Side-chain recognition between a minibinder and a Paenibacillus DUF5071 protein

The surface covered by this 65-residue minibinder lay across two regions of its target, a DUF5071 domain-containing protein from Paenibacillus. One was mainly helical, with methionines and leucines beside a cluster of charged side chains. The other was built largely from loops and mixed acidic, polar and aromatic residues. All structures were predicted and all binding outcomes were computed from them, with nothing measured.

Target sequence: MLQERGSHVKIDNLPTDKHDFKSVELLAGLEESQVIPLIPKLLEWVQDINWPIAAAVADLLQKYKVHTVSHIEAVFLLRNDSIWIYNILAYLMNEWDSRSVSALSSSILKLAQAPDVYEDTDLLAVEMLWKHRLITKKAAAVLLETKLSDTEGMLNRFTAEQRNLYQTMENERLHILGTDPAQMMNHLLNYSDETFGQKRELENLLRRQEEIAATINRIME

Starting binder sequence: RTLEEFLKILLRFIAKGQEAARDFFEKPLEAAGQRAGHARYLAKKVEGADEEVIDEVLEEVLEEI

The two are predicted to dock like this:
């Protein structure tokens, strides 16, 4: 059927599943006015960057940076999906020019100031502000040193006995990894759920300590 | 086949809220090149889930490795 209105939106143009590369290709050929209304839904495909079409959708969105800003800001301010935020910073905005990034500077600063100890979105936010000269080296150093001090404080809560136990547990896991399920079951039943949770917390804090140090090194030299 | 059975048992334990199974599930994915949060995201999708969701996550994991 013939379509004559410039603002007509074809709902069928959205990807229908994680393998729908054809819809992404079709969107790349549409006029700007046809794609802009779809941007909030297209941004959702960045929620999991391992989805087959996610990179293609992120690439498509590079043509629409100005039009993504308000929607990205909403995702950042709500802060209910740290993985989505990580993917937006790391994969969607990673090649953005400074003018485009500066449109989100206030929201990115809020991310930088609010610790995210599992996904490190606060660290990505500090680095993005520094890369685009939206934060001074001194201000970035203050944020990162505070995060490092907090992490070290949490690490100090673990005793040498706990650390030895968790190392023993990890050595056991590595030994039985890929063996039959019975050996795995015995390992899982040998320790309380709380003990596994504390082991995982220590391991994440060590990972975060390393990531904060790496961020400092990239920013400070 | 054996890897698939292993992973499905782990996902069932994660669905029941067992922290212990996360070590066996998340760390190999991260070692295979998955991003820091992706393995955790997959485990979170499974929390409290039924067999259909578990099977969907299992299929996604097998595709990724």
């Amino acid at each position: 059927m013939l379509q004559e209105r410039g603002s007509h939106v074809k709902i069928d143009n959205l990807p229908t599943d994680k393998h729908d590369f054809k819809s992404v290709e079709l969107l790349a050929g549409l006029e700007e006015s046809q794609v802009i209304p779809l941007i909030p839904k297209l941004l959702e495909w960045v929620q999991d960057i391992n989805w087959p079409i996610a990179a293609a959708v992120a690439d498509l969105l590079q043509k629409y940076k100005v039009h993504t800003v308000s929607h990205i800001e909403a995702v950042f301010l709500l802060r209910n999906d740290s993985i989505w935020i990580y993917n937006i910073l790391a994969y969607l905005m990673n090649e953005w020019d400074s003018r485009s990034v500066s449109a989100l500077s206030s929201s990115i600063l809020k991310l930088a100031q609010a610790p995210d100890v599992y996904e490190d979105t606060d660290l990505l936010a500090v680095e993005m502000l520094w890369k685009h000269r939206l934060i001074t080296k001194k201000a970035a150093a203050v944020l990162l040193e505070t995060k490092l001090s907090d992490t070290e404080g949490m690490l100090n809560r673990f005793t040498a006995e706990q650390r030895n136990l968790y190392q023993t547990m990890e050595n056991e896991r590595l030994h039985i990894l890929g063996t039959d399920p019975a050996q795995m079951m015995n390992h899982l039943l040998n320790y309380s759920d709380e003990t596994f949770g504390q082991k995982r917390e220590l391991e994440n804090l060590l990972r975060r300590q390393e990531e904060i140090a790496a961020t400092i090194n990239r920013i400070m030299e | 086949r054996t890897l698939e059975e292993f992973l499905k048992i782990l996902l069932r334990f994660i669905a029941k809220g067992q922290e212990a199974a996360r070590d066996f599930f998340e760390k190999p994915l991260e070692a295979a090149g998955q991003r820091a949060g992706h393995a955790r995201y997959l485990a979170k999708k499974v929390e409290g889930a039924d067999e259909e969701v578990i099977d969907e996550v299992l299929e996604e994991v097998l595709e990724e490795i």

Each step mutated the best design so far, called the parent, and was judged against it.

The first step was R40E, in binder helix 3, where the arginine formed a salt bridge with target E119 and a hydrogen bond to the backbone of Y118. The variant came out behind in the prediction. It could not be placed reliably on the target, plausibly because the glutamate would repel E119.

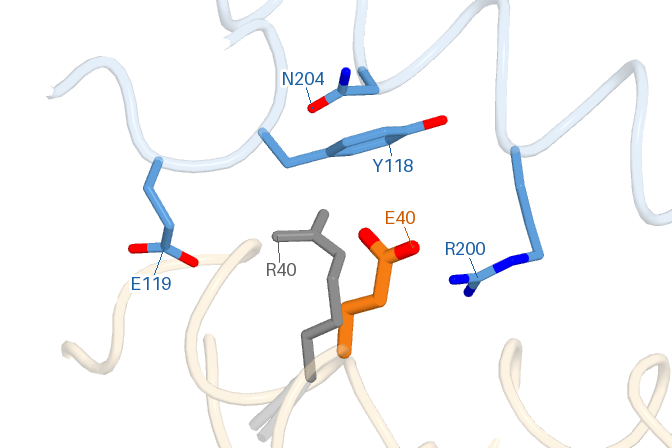
R40E is shown with the old side chain in gray, the new one in orange, and target Y118, E119, R200 and N204 in blue. Here and below, any dashes link polar atoms that lie close in one sampled model; some don't hold up in repeat predictions, and the text doesn't count them.

Step 2 combined R40E with F13D, replacing a helix 1 ring that rested on target M185 and L188. The pair underperformed in silico and gave no dependable binding geometry. Aspartate probably suited that nonpolar patch poorly, although R40E alone had already been unfavorable.

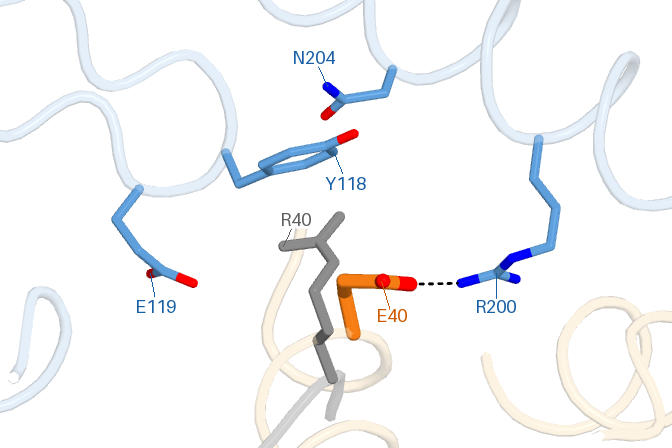
R40E is shown with target Y118 and E119.

In step 3, A20L enlarged a helix 2 residue nestled against target L188 and F196. The mutation was predicted to destabilize the complex. Its placement was uncertain, but leucine may have been too bulky for a space that accommodated a methyl group.

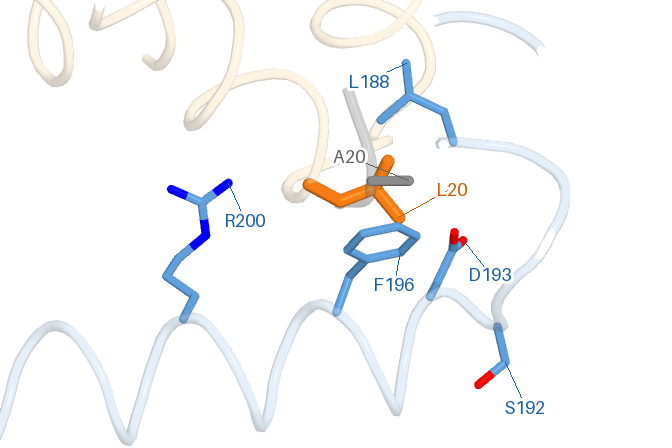
A20L appears with target L188, D193 and F196.

Step 4 brought G17Y, E26M and E63P. The loop glycine grazed target D193, while the glutamates paired with target R200 and K18, respectively. This variant was inferior by the score, with no reliable model of its contacts. Lost salt bridges or a proline in helix 4 could have been responsible.

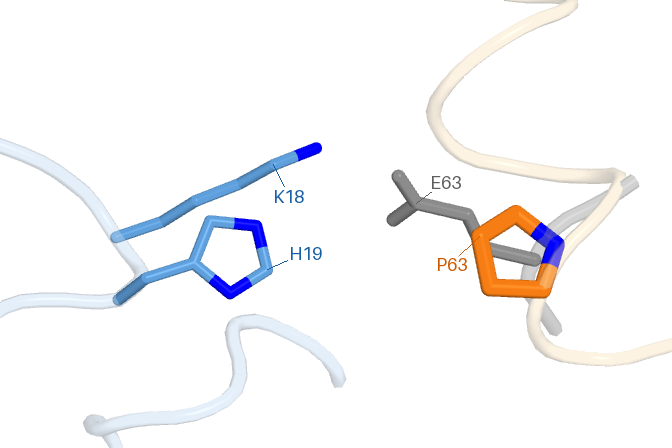
E63P is laid onto the parent's pose beside target K18 and H19.

Q18D and F24Q followed in step 5. Binder Q18 only brushed target D193, whereas F24 on helix 2 lay among target R173, I176, M184, H187 and L188. The result was expected to be a weaker binder. No trustworthy arrangement emerged, and the loss of the well-surrounded ring seemed the likelier cause.

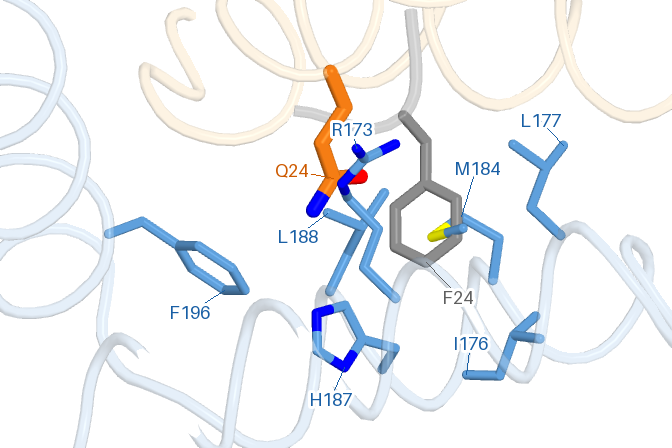
F24Q is shown among target R173, I176, M184, H187 and L188.

Step 6 made F6S, R22Q and Q34N, at residues that respectively touched target M184, lay against the like-charged R200, and hydrogen-bonded to N50. The variant drew level in the prediction and was not kept. Binder Q22 and N34 retained their partners, while S6 had no lasting contact. Relief of repulsion may have offset lost packing, or each change may have mattered little.

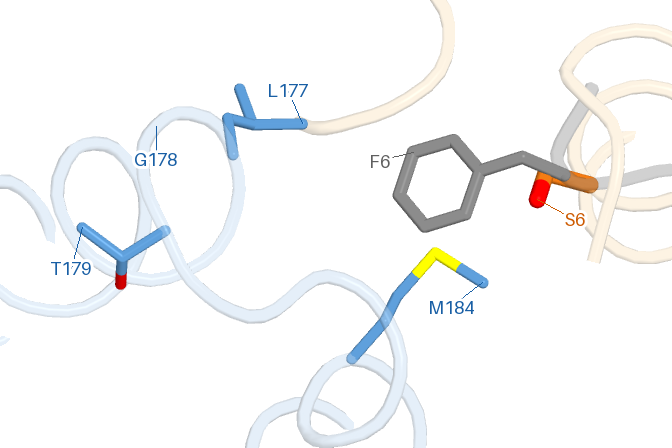
F6S appears with target L177 and M184.

Step 7 introduced R1M and P28Y. The terminal arginine had no steady partner, and the helix 2 proline touched target L177. This design outperformed the start by a wide margin in silico and became the parent. Binder M1 met target P181, and Y28 spanned L177 and M184. Nearby contacts shifted: binder F6 gained target M185 and L188, and I9 gained M185, while binder L10, F13 and A20 each gave up some packing. Fuller coverage of the nonpolar patch and removal of a helical proline were plausible causes, though neither mutation was tested alone.

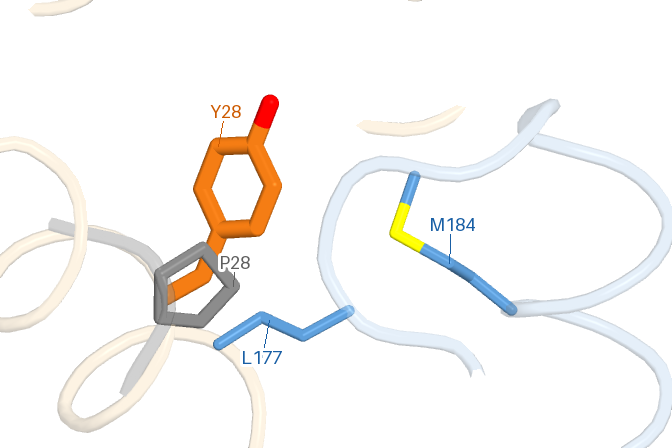
P28Y is shown with target L177 and M184, with the old binder laid onto the new pose.

Step 8 applied I9E, D23N and K27R. Binder I9 touched target M185, D23 paired with R200 near E203, and K27 bridged E170 and E203 while lying against R173. The variant came out far behind in the prediction and lacked a credible docked structure. A charge placed against methionine and the loss of a salt bridge may both have contributed.

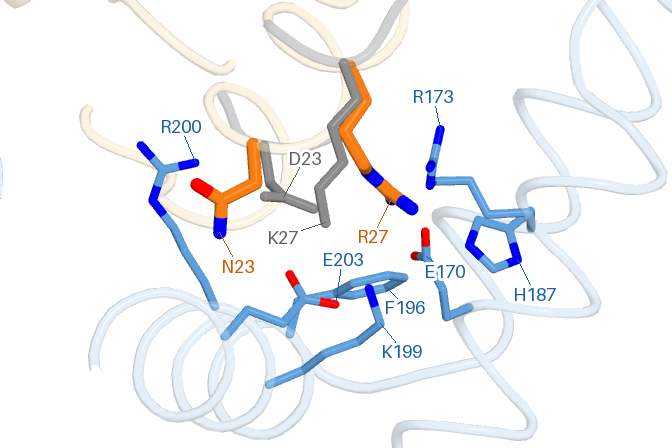
K27R and D23N are laid onto the parent's pose near target E170, R173, R200 and E203.

Step 9 combined D23Y, R35P and Y41R. In the parent, D23 sat between the attraction of target R200 and the repulsion of E203, loop residue R35 touched target I49, and Y41 lay on target D48 and W51. The set was predicted to stabilize the complex, and all three were carried forward. Binder Y23 rested against target F196, R200 and E203 and hydrogen-bonded to K199 and E203. P35 met target N50, while R41 bonded to the backbone of target Q47 and paired with D81. Tyrosine may have suited its mixed-charge surroundings by offering a broad, neutral ring with a polar tip.

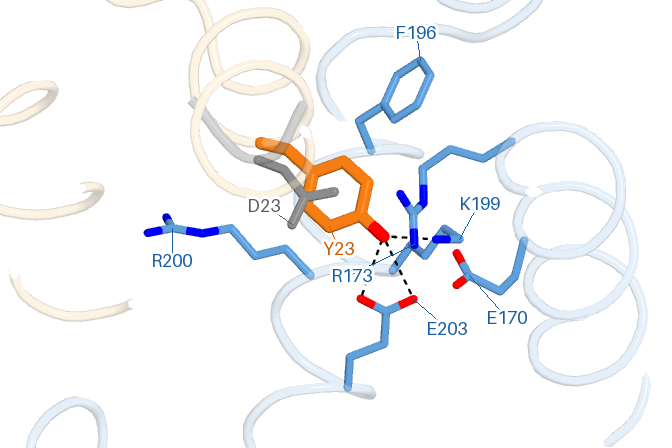
D23Y is shown among target F196, K199, R200 and E203.

Step 10 was the reversion R41Y, removing the arginine that engaged target Q47, D48 and D81. By the score, little changed, and the parent kept R41. The tyrosine returned to target D48 and W51, apparently an even trade. This suggested that the preceding gain came from D23Y, R35P or both.

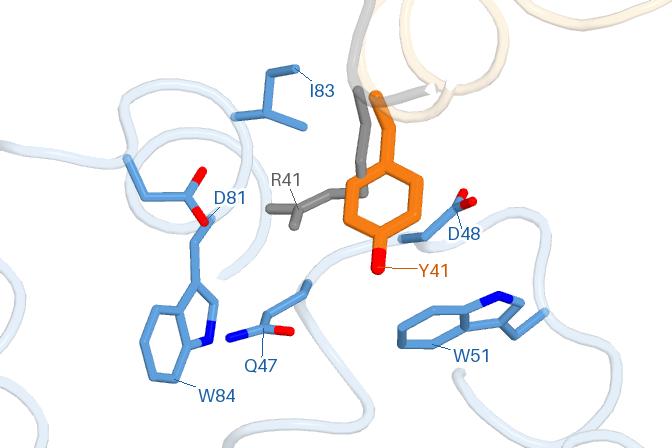
R41Y appears with target Q47, D48, W51 and D81.

In step 11, F24E alone replaced the ring lying against target M184, H187 and L188. The product was expected to be a much weaker binder. Glutamate formed a salt bridge with target R173 and still touched M184, but it lost H187 and L188, and binder F6 and Y23 also lost some packing. An ion pair apparently could not repay the loss of buried nonpolar surface.

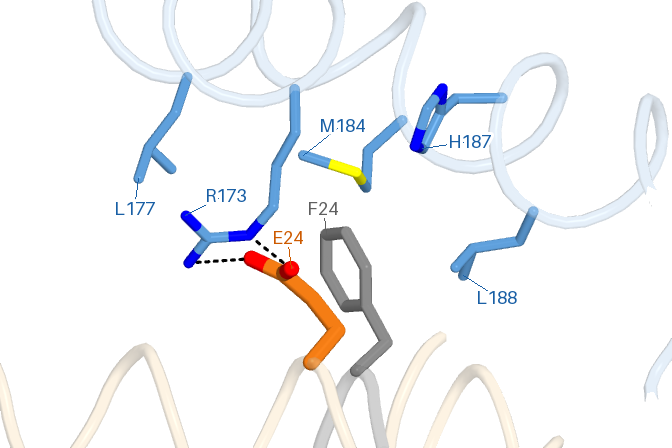
F24E is shown with target R173, M184, H187 and L188.

Step 12 paired F6E with R41L. Binder F6 by then covered target P181, M184, M185 and L188, and R41 engaged Q47, D48 and D81. The variant underperformed badly in silico. E6 only skimmed the surface, binder M1, Y28 and A31 lost contacts, and L41 settled on target D48 and I83. Since position 41 had tolerated tyrosine, a charge in the hydrophobic patch was the more probable cause, though it was not isolated.

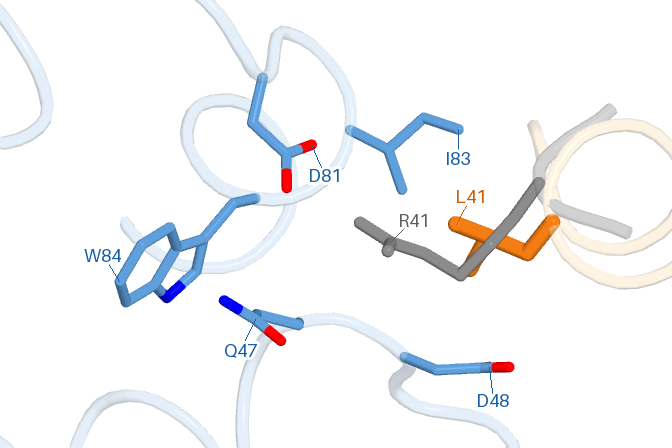
R41L appears with target Q47, D48, D81 and I83.

Step 13 was E19L, at a helix 2 residue whose side chain paired with target R200 and whose backbone hydrogen-bonded to D193. The prediction was essentially a tie, so the parent stood. Leucine preserved the backbone bond and touched target G197, suggesting that this salt bridge was dispensable.

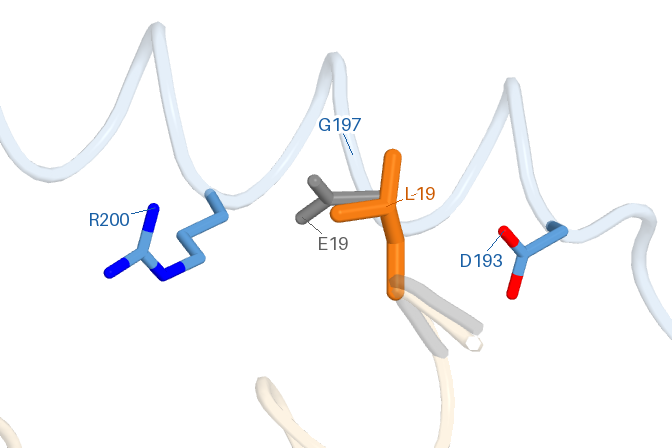
E19L is shown with target D193, G197 and R200.

Step 14 changed the same glutamate through E19P and added L62E at a helix 4 position with no persistent target contact. Together they were inferior by the score. P19 still touched target D193 but, lacking an amide hydrogen, made no backbone bond, and E62 found no partner. The missing bond could explain the contrast with leucine, although L62E might also have disturbed the binder's fold.

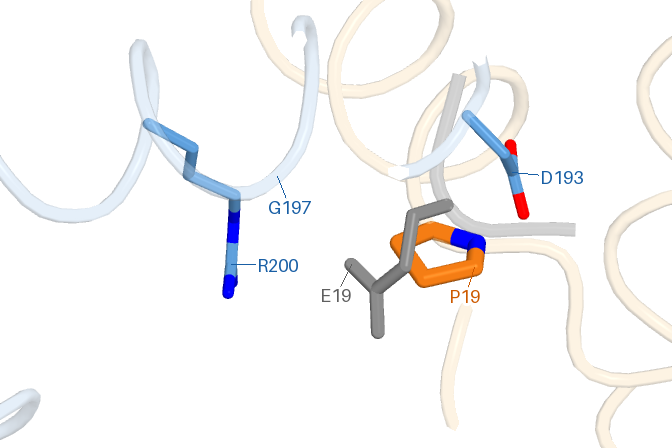
E19P is shown with target D193, G197 and R200.

Step 15 made L3I, F24V and K27R. Binder L3 lightly contacted target P181 and M184, F24 lay on M184, H187 and L188, and K27 paired with E203 beside R173. The combination came out behind in the prediction. I3 remained peripheral and R27 kept the lysine's partners, but V24 no longer reached target H187, and binder F6 and Y28 lost some packing. Valine was probably too small to replace the ring.

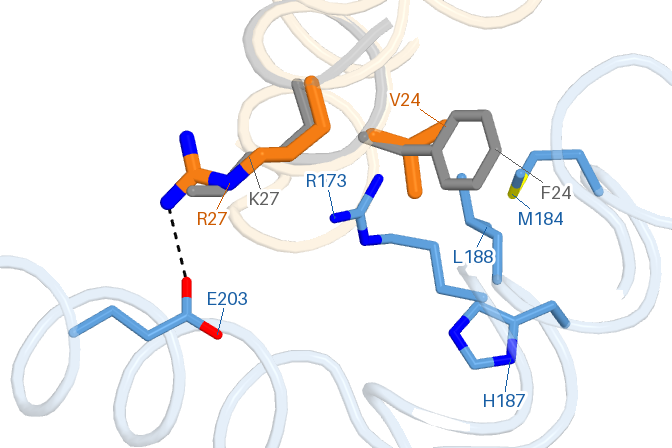
F24V and K27R appear with target R173, M184, H187, L188 and E203.

In step 16, E26L replaced another helix 2 glutamate paired with target R200. It was predicted to destabilize the complex. Leucine made no sustained contact here, so, unlike at position 19, nothing seemed to compensate for the lost salt bridge.

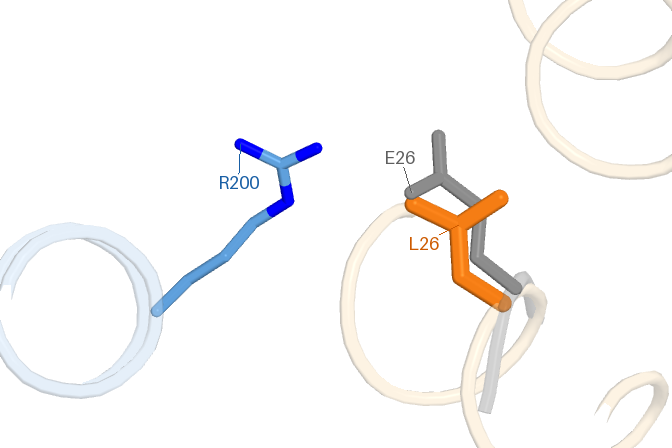
E26L is shown with target R200.

Step 17 was G37R, at a helix 3 glycine that scarcely reached target I83. The variant was superior by the score and was retained. Arginine lay along target I83 and Y86 and paired with E119. Elsewhere, binder R41 gained a hydrogen bond to target Q47 and E63 a salt bridge with K18, while E19 lost its pairing with R200. The long side chain probably helped by covering nonpolar surface on its way to an acidic partner.

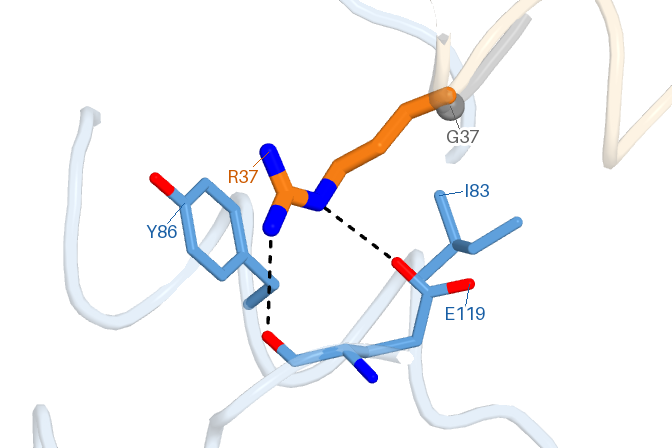
G37R is shown with target I83, Y86 and E119.

The best design overall carried R1M, D23Y, P28Y, R35P, G37R and Y41R. Its interface was confidently modelled, and it was expected to be a much stronger binder than the start.

Final binder sequence: MTLEEFLKILLRFIAKGQEAARYFFEKYLEAAGQPARHARRLAKKVEGADEEVIDEVLEEVLEEI

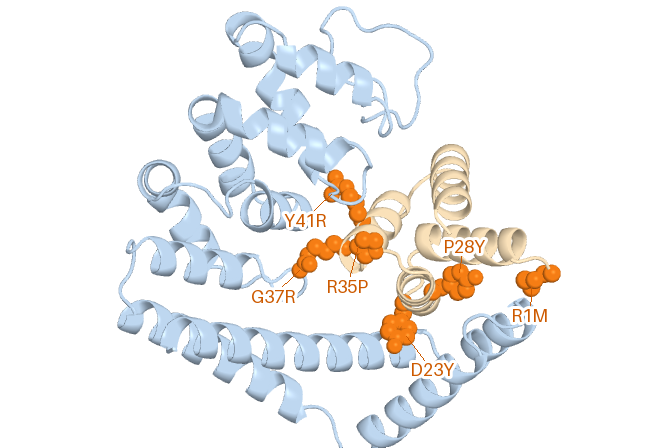
The final complex is shown with the target in pale blue, the binder in pale orange, and side chains that differ from the start as orange spheres.

The predictions favored broad hydrophobic coverage of target L177, P181, M184, M185 and L188, supplied by aromatic rings at binder positions 6, 24 and 28 with support from M1 and I9. The evidence was most direct for F24. Around target F196 and R200, they favored a small residue at binder position 20, glutamate at 26 and probably tyrosine at 23, while position 19 appeared to need its backbone amide more than its charge. On helix 3, arginines at 37 and 40 suited target E119, and position 41 accepted arginine or tyrosine. The predictions argued against acids facing the hydrophobic patch or target E119, a smaller or polar residue at binder position 24, added bulk at 20 and, less certainly, proline at 19.